Design review: an antibody Fv against the PPC domain of AT-hook motif nuclear-localized protein 9

The starting design is an antibody Fv that sits across a helix and its flanking loops on the PPC domain of Arabidopsis thaliana AT-hook motif nuclear-localized protein 9. Nothing here is measured in a lab: every structure and outcome is a computed prediction.

Target sequence: SSGMSFTPHVIAVSIGEDIASKVIAFSQQGPRAICVLSASGAVSTATLIQPSASPGAIKYEGRFEILALSTSYIVATDGSFRNRTGNLSVSLASPDGRVIGGAIGGPLIAASPVQVIVGSFIWAAPKIKSKKREEEASEVVQE

Starting design: VH: QVQLVQSGAEVKKPGASVKVSCKASGYTFTDYYMHWVRQAPGQGLEWMGYINPYDGDTKYNEKFKGKATMTSDTSASTAYMELSSLRSDDTAVYYCARRDYASSGFAYWGQGTTVTVSS VL: DIVMTQSPSTLSASVGDRVTITCKASQSILRLLAWYQQKPGKAPKLLISDASTLQSGVPSRFSGSGSGTEFTLTISSLQPDDFATYFCQQSFSDPETFGQGTKLEIK

Folding the sequences together gives this model.
């Protein structure tokens, strides 16, 4: 089912634009599921959720090269990807070679032209039918 | 060239129903949600919901559940919104709208369909 | 529901003025915010998406900024064509919501 209509896309992100917002907007425009295949360029601001951090997210400012950008799909009970901001993760390198990373919890601002390559595809319908049938049976029992 | 062309203005009596159409062209109809936005006279914009034209699934603003029914016809590249049990406060302009590629904004709007409900 | 609050509700200004309209979200929406211009009897026209990205064909005197909960639309030198109503919109979370609008009038 995931191979039904795989289509690659290039999302071009200009300097000063938010990479995370662009990817989220692409995923929200229509019904196709997405995965990030690659990302290249630099960021000036990254706001990352790290499990060890006292605050929920830490803001990094400077110039960082993108090593990887990745997605995970979380199907909420209502089926909406649009209600989750933790679906993107990034790995970055500072000029001195340190590596930072985490789930994206806020702005990810391009410091150079950034090219994000994504694939889109149709997610399988059979799981949705099985879940819907169970919900209907539960409603009947309650009445 | 992406275009959204809506059906013409409607005048209805309370209790009737109306079905507004939005014909899309210039893109693959099933690749994008079709949104509906309402604007009552002299008022702001209200998001009503969207239809997934690939499988017919819908998401409604709770305010319009039971009032609006969104459907689509993929062979005609047309989205529809039916308003039932019309009341005078359903008088508004109704727009269909589509997102731009990889963008938070509705770049494409139908011209609007004025629905007037009067006794 | 995310409440979008615009200020001011009405703004009087002269041609050539610098004008700023503010939109506040009741919770973070990242940069998933759009600005629209609407003239009487017309559909809204998208000016800015993703908080700061200028739509093709929109004059460069329009600019947007902000992230999280506070956003601004700025017109650097007001022109006669700019007298209209402006709306912000969040697309972060369902239901999508618009600000109440800002009517920009000739002083």
């Amino acid at each position: 089912s995931s191979g039904m209509s795989f289509t690659p896309h290039v999302i071009a992100v200009s300097i000063g634009e938010d990479i995370a917002s662009k990817v989220i907007a692409f995923s929200q425009q229509g019904p196709r599921a997405i995965c990030v295949l690659s990302a290249s360029g630099a960021v000036s601001t990254a706001t990352l959720i790290q499990p060890s951090a006292s605050p929920g997210a830490i803001k990094y400012e400077g110039r960082f090269e993108i090593l990887a950008l990745s997605t995970s799909y979380i199907v909420a009970t209502d089926g909406s990807f649009r209600n989750r901001t933790g679906n993107l993760s990034v790995s970055l390198a500072s000029p001195d070679g340190r590596v930072i990373g985490g789930a994206i919890g806020g702005p990810l601002i391009a410091a150079s032209p950034v090219q994000v390559i994504v694939g889109s595809f149709i997610w399988a319908a059979p799981k949705i039918k099985s879940k819907k049938r169970e919900e209907e049976a539960s409603e009947v029992v309650q009445e | 060239q992406v275009q959204l062309v809506q059906s013409g203005a409607e005048v209805k009596k309370p209790g009737a129903s109306v079905k507004v159409s939005c014909k899309a062209s210039g893109y693959t109809f099933t690749d994008y949600y079709m949104h509906w936005v309402r604007q009552a006279p002299g008022q702001g914009l209200e998001w009503m919901g969207y239809i997934n034209p690939y499988d017919g699934d819908t998401k409604y603003n709770e305010k319009f559940k039971g009032k609006a029914t969104m459907t689509s016809d993929t062979s005609a590249s047309t989205a529809y919104m039916e308003l039932s049990s019309l009341r005078s406060d359903d008088t508004a302009v109704y727009y269909c709208a589509r997102r731009d590629y990889a963008s938070s904004g509705f770049a494409y709007w139908g011209q609007g369909t004025t629905v007037t409900v009067s006794s | 529901d995310i409440v979008m609050t615009q200020s001011p509700s009405t703004l009087s200004a002269s041609v050539g003025d610098r004008v700023t309209i503010t939109c506040k979200a009741s919770q973070s929406i990242l940069r998933l915010l759009a600005w629209y211009q609407q003239k009487p009897g017309k559909a809204p026209k998208l000016l800015i998406s993703d908080a700061s990205t200028l739509q093709s064909g929109v004059p460069s005197r329009f600019s947007g900024s902000g992230s999280g909960t506070e956003f601004t639309l700025t017109i650097s030198s007001l022109q006669p064509d700019d007298f209209a109503t402006y709306f912000c919109q969040q697309s972060f979370s369902d239901p999508e919501t618009f600000g109440q609008g800002t009517k920009l009038e000739i002083k």

Binder residues are marked HC (heavy chain) or LC (light chain), and unmarked residues belong to the target. Numbering is sequential along each chain.

HC Tyr33 lies over the end of the helix, from target Gln28 to Pro31, and HC Asn52 and HC Tyr54 also meet Pro31. HC Tyr101 and HC Ala102 rest against Phe26, while LC Leu32 covers Ser21, Ile24 and Ala25. LC Asp50 forms a salt bridge with Lys22, and LC Asp94 and LC Glu96 both pair with Arg82. Each candidate is made from, and compared with, the best design so far, called the template.

Candidate 1. Assuming the binder acquires histidine in place of LC Phe92, the complex is predicted to be less stable. The phenylalanine rests on target Thr85. Histidine gives up that contact and makes a backbone hydrogen bond to Gln28, while HC Tyr33 loses Gln28 and HC Ala102 loses its bond to Lys22. The smaller, more polar ring may shift how both chains sit on the helix. The template is unchanged.

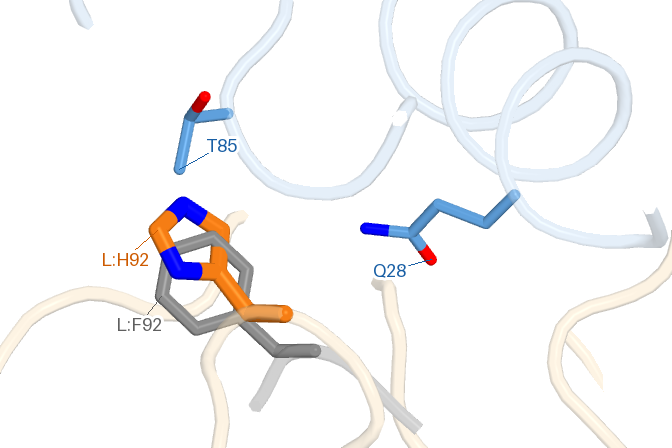
Histidine (orange) in place of LC Phe92 (gray), with target Gln28 and Thr85 in blue. Only one of the repeated predictions is pictured each time, with dashes for its possible hydrogen bonds; only those that persist from model to model count as bonds in the text.

Candidate 2. With leucine in place of HC Asp31, the computed call is no difference. The aspartate only grazes the target from Gln29 to Arg32, whereas leucine settles against Arg32. This added packing at the rim seems to be worth little, and the replacement is not kept.

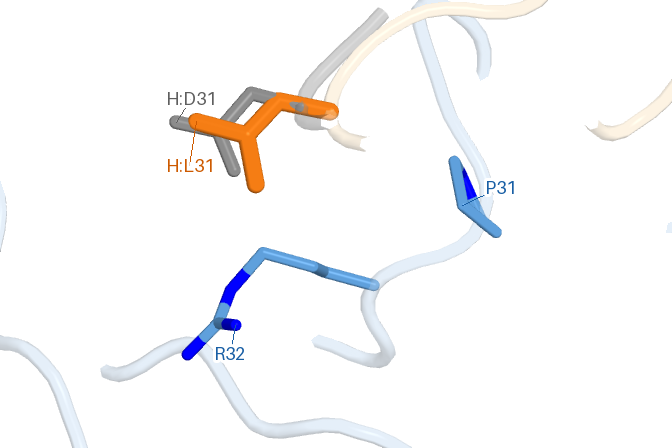
Leucine in place of HC Asp31, with target Pro31 and Arg32.

Candidate 3. For aspartate in place of HC Tyr101, we'd expect weaker binding than the template's. Contact between the tyrosine and target Phe26 gives way to a hydrogen bond with Gln29, and HC Ala102 loses its bond to Lys22. A small charged group is probably a poor substitute for an aromatic ring beside a hydrophobic side chain. The tyrosine stays.

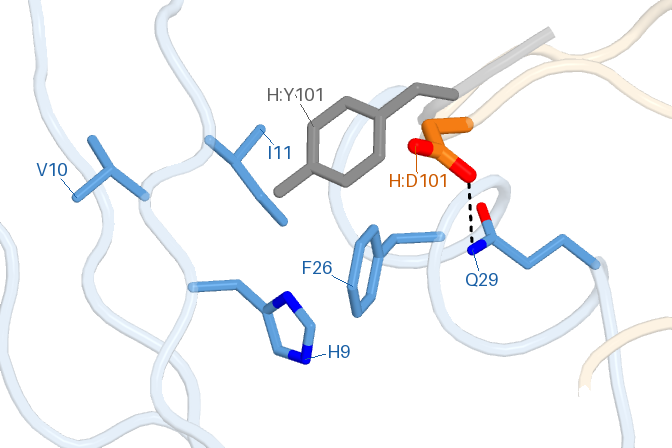
Aspartate in place of HC Tyr101, with target His9, Val10, Ile11, Phe26 and Gln29.

Candidate 4. When phenylalanine in place of HC Asn52 and serine in place of LC Arg31 are introduced together, predicted binding declines sharply. In the template, the asparagine touches target Pro31, and the arginine lies against Asp18 while its backbone bonds to Ser21. The candidate cannot be placed reliably on the target, so its contacts explain nothing, and neither replacement can be blamed alone. Both are dropped.

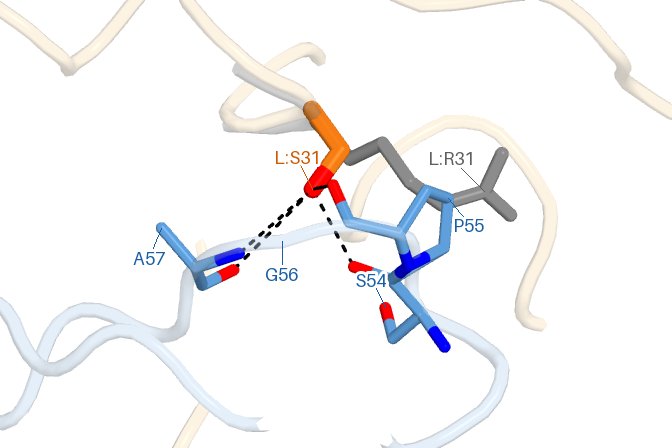
Serine in place of LC Arg31, with the template overlaid on the candidate's pose and target Ser54, Pro55, Gly56 and Ala57 drawn.

Candidate 5. What valine in place of HC Ala102 does to predicted binding is reduce it greatly. The alanine sits against target Phe26, with its backbone hydrogen-bonded to Lys22 and Gln29. With valine, no dependable binding arrangement emerges. A side chain that branches so near the backbone probably cannot fit where the loop presses against the helix. The alanine stays.

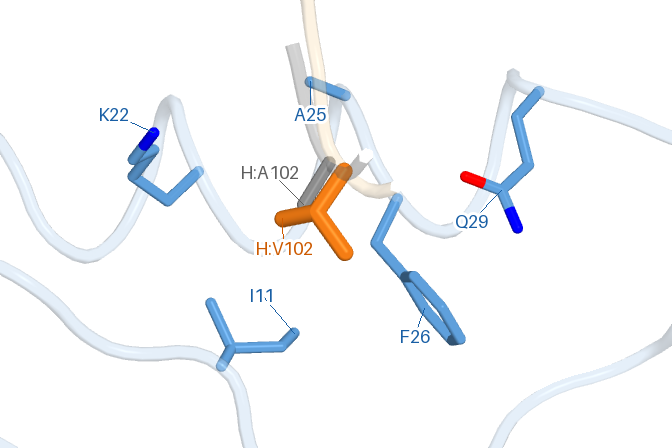
Valine in place of HC Ala102, with target Ile11, Lys22, Ala25, Phe26 and Gln29.

Candidate 6. With threonine in place of HC Tyr101, modelled affinity is lower than the template's. Threonine still touches target Phe26, but the contacts of LC Asp94 and LC Glu96 with Arg82 thin out. Together with the aspartate result, this suggests that the site prefers a broad aromatic side chain to one that merely reaches Phe26. The template stands.

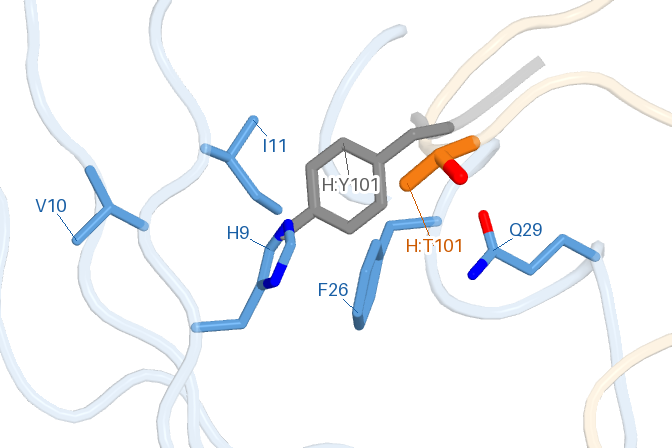
Threonine in place of HC Tyr101, with target His9, Val10, Ile11, Phe26 and Gln29.

Candidate 7. If the binder takes leucine in place of HC Tyr33, the complex is predicted to be far less stable. The tyrosine covers target Gln28, Gln29, Gly30 and Pro31 and shares a backbone-to-backbone hydrogen bond with Gln29. The leucine version has no trustworthy placement. Hydrophobicity alone appears insufficient here, perhaps because a flat ring fits the turn at the helix end. The replacement is discarded.

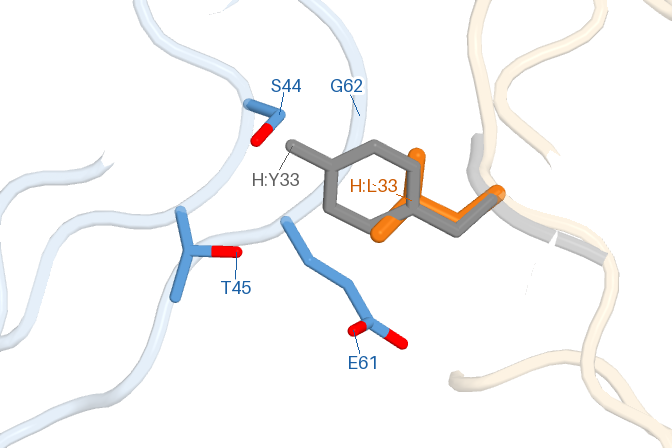
Leucine in place of HC Tyr33, with the template overlaid on the candidate's pose and target Ser44, Thr45, Glu61 and Gly62 drawn.

Candidate 8. For glutamine in place of HC Tyr50, the predicted call is no difference. The tyrosine only brushes target Arg82, and glutamine finds no lasting partner. The light chain picks up contacts with Ser80 and Phe81 while losing others with Ser21 and Ile24, changes that may offset each other. The template is retained.

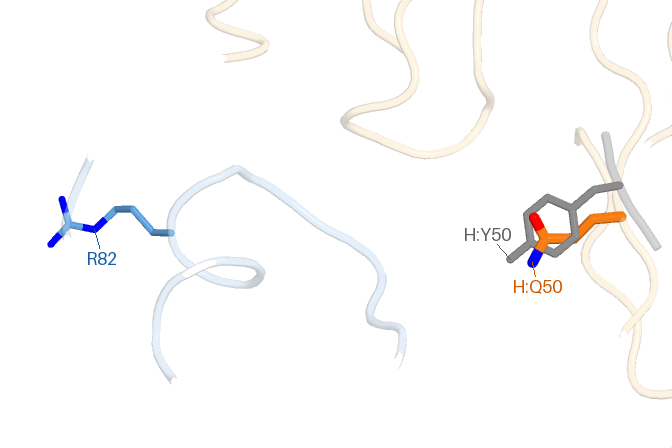
Glutamine in place of HC Tyr50, with target Arg82.

Candidate 9. For histidine in place of HC Tyr33 together with asparagine in place of LC Phe92, we'd expect much weaker binding. The original rings lie on the target's Gln28 to Pro31 stretch and on Thr85, respectively, and the candidate's position is too uncertain to interpret. Other replacements at each site have already fared poorly alone, so either could contribute. Neither is kept.

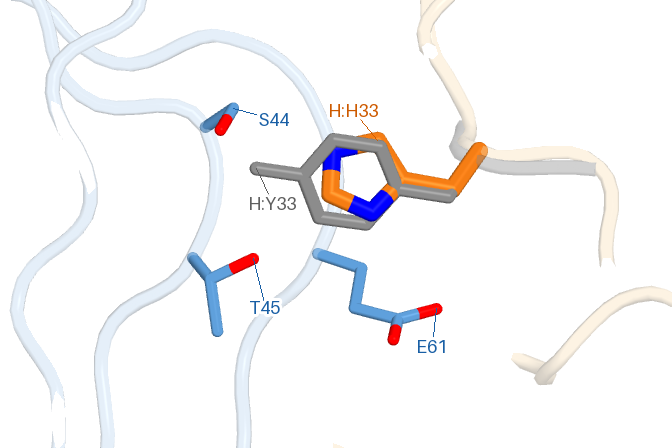
Histidine in place of HC Tyr33, with the template overlaid on the candidate's pose and target Ser44, Thr45 and Glu61 drawn.

Candidate 10. When leucine is introduced in place of HC Tyr54, predicted binding improves slightly. Leucine meets target Pro31 and Ile122 just as tyrosine does, while LC Glu96 stops packing against Arg82 but keeps its salt bridge. This nonpolar patch seems to need neither a ring nor a hydroxyl, though the contacts do not clearly explain the small gain. This candidate becomes the template.

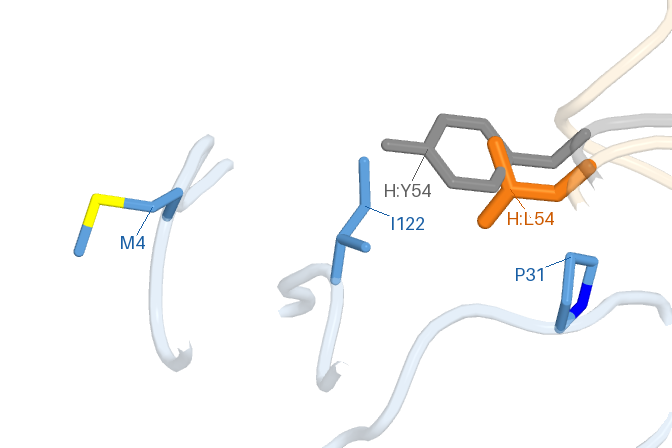
Leucine in place of HC Tyr54, with target Met4, Pro31 and Ile122.

Candidate 11. What leucine in place of LC Ser93 does to predicted binding is essentially nothing. In the current template the serine scarcely reaches target Asn83. Leucine lies against both Arg82 and Asn83, while HC Arg99 loses contact with Gln29. Extra packing in this region apparently brings no net benefit, and the serine stays.

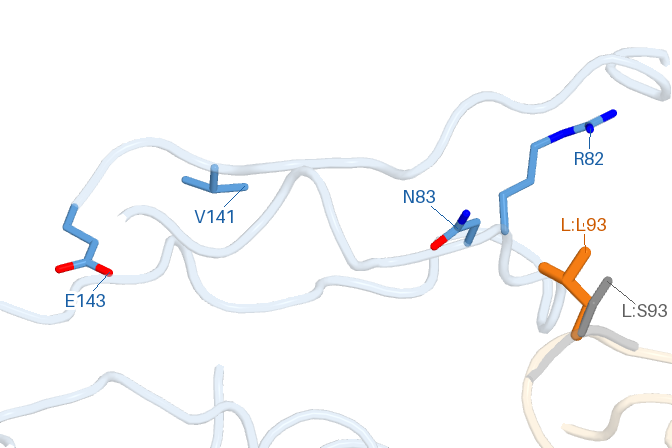
Leucine in place of LC Ser93, with target Arg82, Asn83, Val141 and Glu143.

Candidate 12. With leucine in place of LC Glu96, modelled affinity is higher than the template's. The salt bridge to target Arg82 disappears, and leucine has no consistent target contact of its own. However, HC Arg99 and the backbone of LC Phe92 both gain hydrogen bonds to Gln28. The benefit is probably indirect: removing the charge may let nearby residues settle around the helix. This candidate becomes the template.

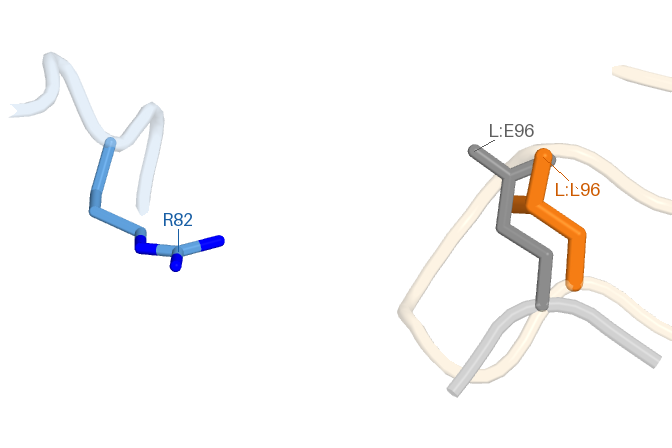
Leucine in place of LC Glu96, with target Arg82.

Candidate 13. Assuming the binder acquires glutamate in place of HC Asp31 and glutamine in place of HC Asp100, the complex is predicted to be more stable. Before and after, the first position only skims target Gln29 to Pro31, and the second only skims Gln29. Elsewhere, HC Ser103 gains a hydrogen bond to Lys22, and LC Asp50 moves near the like-charged Glu17. The local contacts do not explain the gain, and this candidate cannot separate the two replacements. Both enter the template.

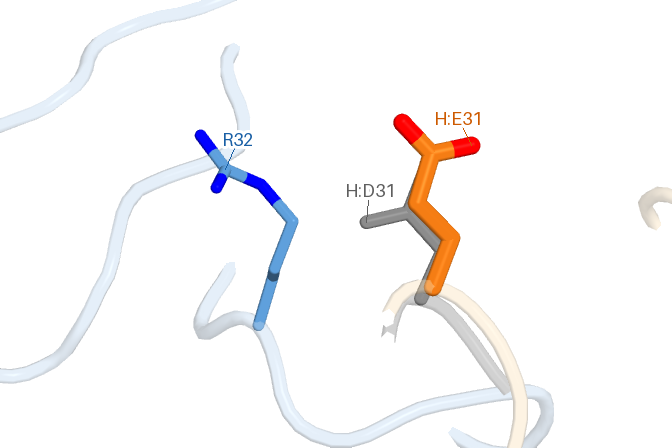
Glutamate in place of HC Asp31, with target Arg32.

Candidate 14. With isoleucine in place of LC Arg31, the computed call is worse. In this template the arginine lies along target Asp18, hydrogen-bonds to the backbone of Gly16, and bonds through its own backbone to Ser21. Isoleucine touches Asp18 and Ser21 but makes neither bond, and LC Leu32 loses Ala25. This acidic loop plausibly favors a long, positively charged hydrogen-bond donor. The arginine stays.

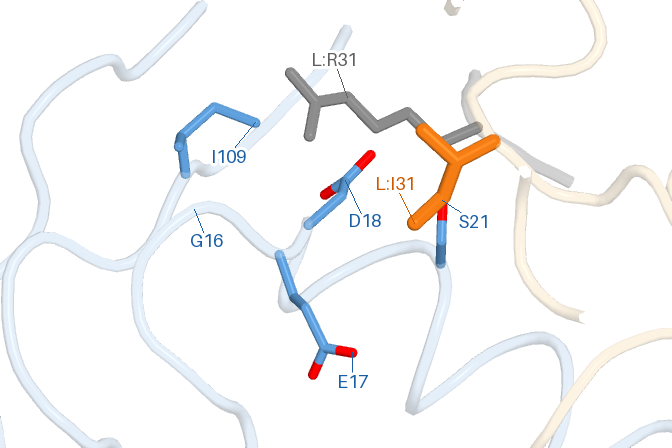
Isoleucine in place of LC Arg31, with target Gly16, Glu17, Asp18, Ser21 and Ile109.

Candidate 15. For serine in place of HC Ala102, we'd expect binding on par with the template's. Serine preserves the contact with target Phe26 and the backbone bonds to Lys22 and Gln29. It also reaches Ile11 and bonds to the Lys22 backbone, without evident benefit. Set beside valine, this suggests that small size matters more than polarity here. The template is unchanged.

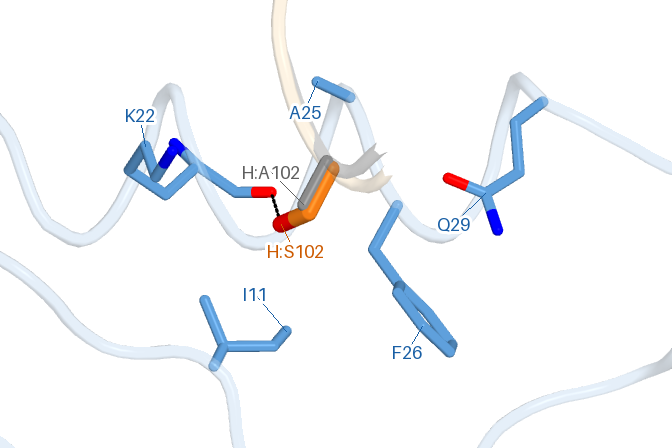
Serine in place of HC Ala102, with target Ile11, Lys22, Ala25, Phe26 and Gln29.

Candidate 16. When isoleucine in place of HC Ser104 and tyrosine in place of LC Asp94 are introduced, predicted binding declines steeply. Isoleucine presses on target Ala25, which serine only grazes. Tyrosine brushes Gln28, whereas the aspartate by now has no regular partner. Meanwhile, HC Tyr33 loses its packing on Gln28 and Gln29, and HC Arg99 its bond to Gln28. Added bulk at either site may displace these central contacts. Neither replacement is kept.

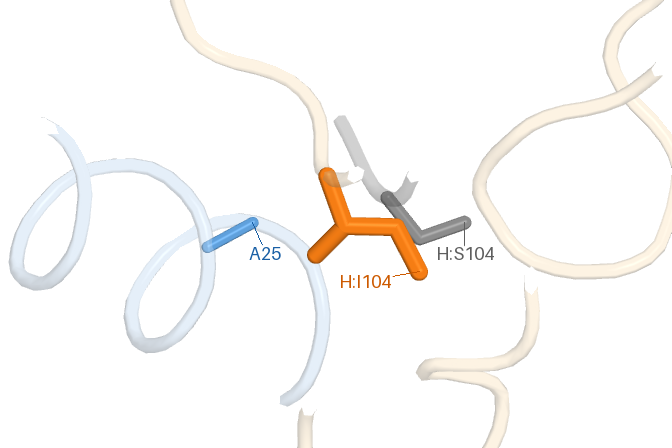
Isoleucine in place of HC Ser104, with target Ala25.

Candidate 17. What aspartate in place of HC Gln100, a return to the starting residue, does to predicted binding is essentially nothing. Either side chain only just reaches target Gln29. HC Ser103 loses its bond to Lys22, while HC Tyr33 and HC Tyr50 gain bonds to Arg82. The glutamine therefore looks dispensable, which points to HC Glu31 as the likelier source of the gain in candidate 13. The template keeps its glutamine.

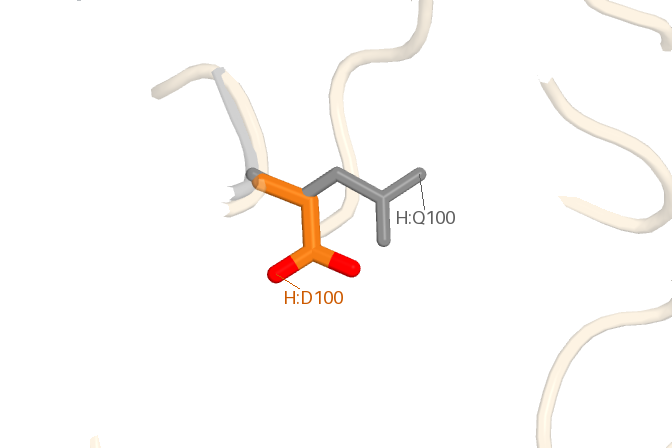
Aspartate in place of HC Gln100, with no target residue close enough to be drawn.

Candidate 18. With valine in place of HC Thr30 and asparagine in place of LC Ser93, modelled affinity is about the same as the template's. Valine, like threonine, makes only glancing contact with target Pro31. Asparagine reaches Arg84 where serine has no settled partner, but HC Tyr33 loses Gln28 and HC Leu54 loses Ile122. Both positions seem tolerant, although opposing effects could be cancelling. Neither replacement is carried forward.

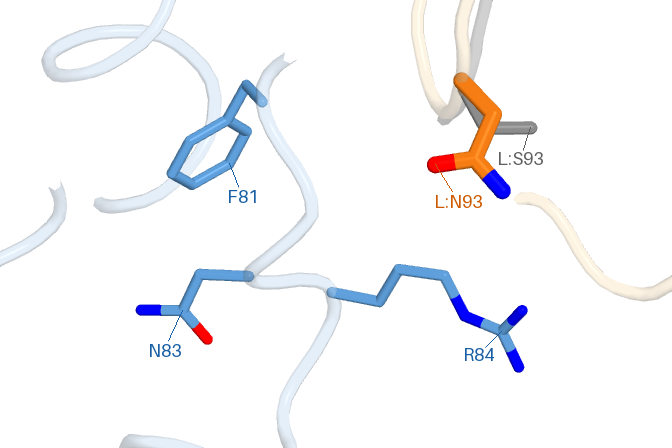
Asparagine in place of LC Ser93, with target Phe81, Asn83 and Arg84.

Candidate 19. If the binder takes proline in place of HC Tyr33 and serine in place of HC Asp57, the complex is predicted to be far less stable. The Fv docks differently, with the proline against target Glu61 and Gly62 instead of the helix end. Neither aspartate nor serine holds a target contact. Proline lacks both the aromatic ring and a backbone NH, making it the likelier cause, though it is not tested alone. The template stands.

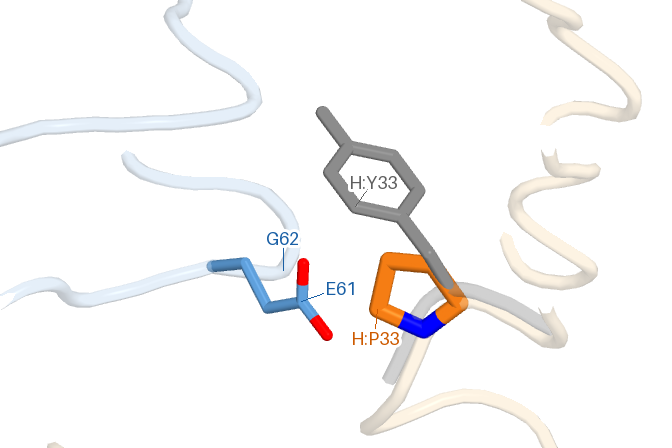
Proline in place of HC Tyr33, with the template overlaid on the candidate's pose and target Glu61 and Gly62 drawn.

The best design overall is candidate 13, which carries HC Glu31, HC Leu54, HC Gln100 and LC Leu96. It is predicted to bind far better than the starting design, and its interface is modelled with confidence.

Final design: VH: QVQLVQSGAEVKKPGASVKVSCKASGYTFTEYYMHWVRQAPGQGLEWMGYINPLDGDTKYNEKFKGKATMTSDTSASTAYMELSSLRSDDTAVYYCARRQYASSGFAYWGQGTTVTVSS VL: DIVMTQSPSTLSASVGDRVTITCKASQSILRLLAWYQQKPGKAPKLLISDASTLQSGVPSRFSGSGSGTEFTLTISSLQPDDFATYFCQQSFSDPLTFGQGTKLEIK

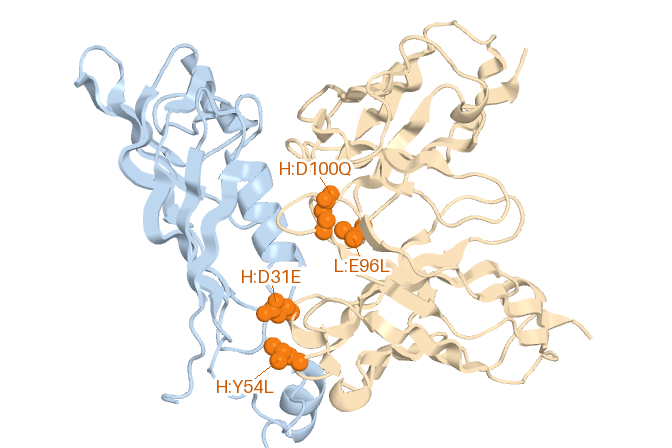
The whole final complex, with the target in pale blue, the binder in pale orange and the side chains that differ from the start as orange spheres.

The predictions favor a binder that holds the target's helix and the turn after it, from Ser21 to Pro31. They call for tyrosine at HC 33 over the turn, tyrosine at HC 101 beside Phe26, and a small residue, alanine or serine, at HC 102. On the light chain they prefer arginine to isoleucine at LC 31, beside Gly16 and Asp18, and phenylalanine to histidine at LC 92. The final model also has LC Leu32 on the helix, LC Asp50 paired with Lys22, and hydrogen bonds to Gln28 from HC Arg99 and the backbone of LC Ser91, though no candidate tests those positions.

The predicted gains come from around this core: leucine at LC 96 despite the lost salt bridge, leucine at HC 54 for a slight advantage on Pro31 and Ile122, and probably glutamate at HC 31. The replacements tried at HC 30, HC 50, HC 100 and LC 93 appear to matter little, and added contacts with target Ser80 to Arg84 bring no evident reward. The predictions argue against removing the tyrosines at HC 33 and HC 101, putting a branched side chain at HC 102, enlarging HC 104 and LC 94 together, or combining a bulky HC 52 with a short LC 31.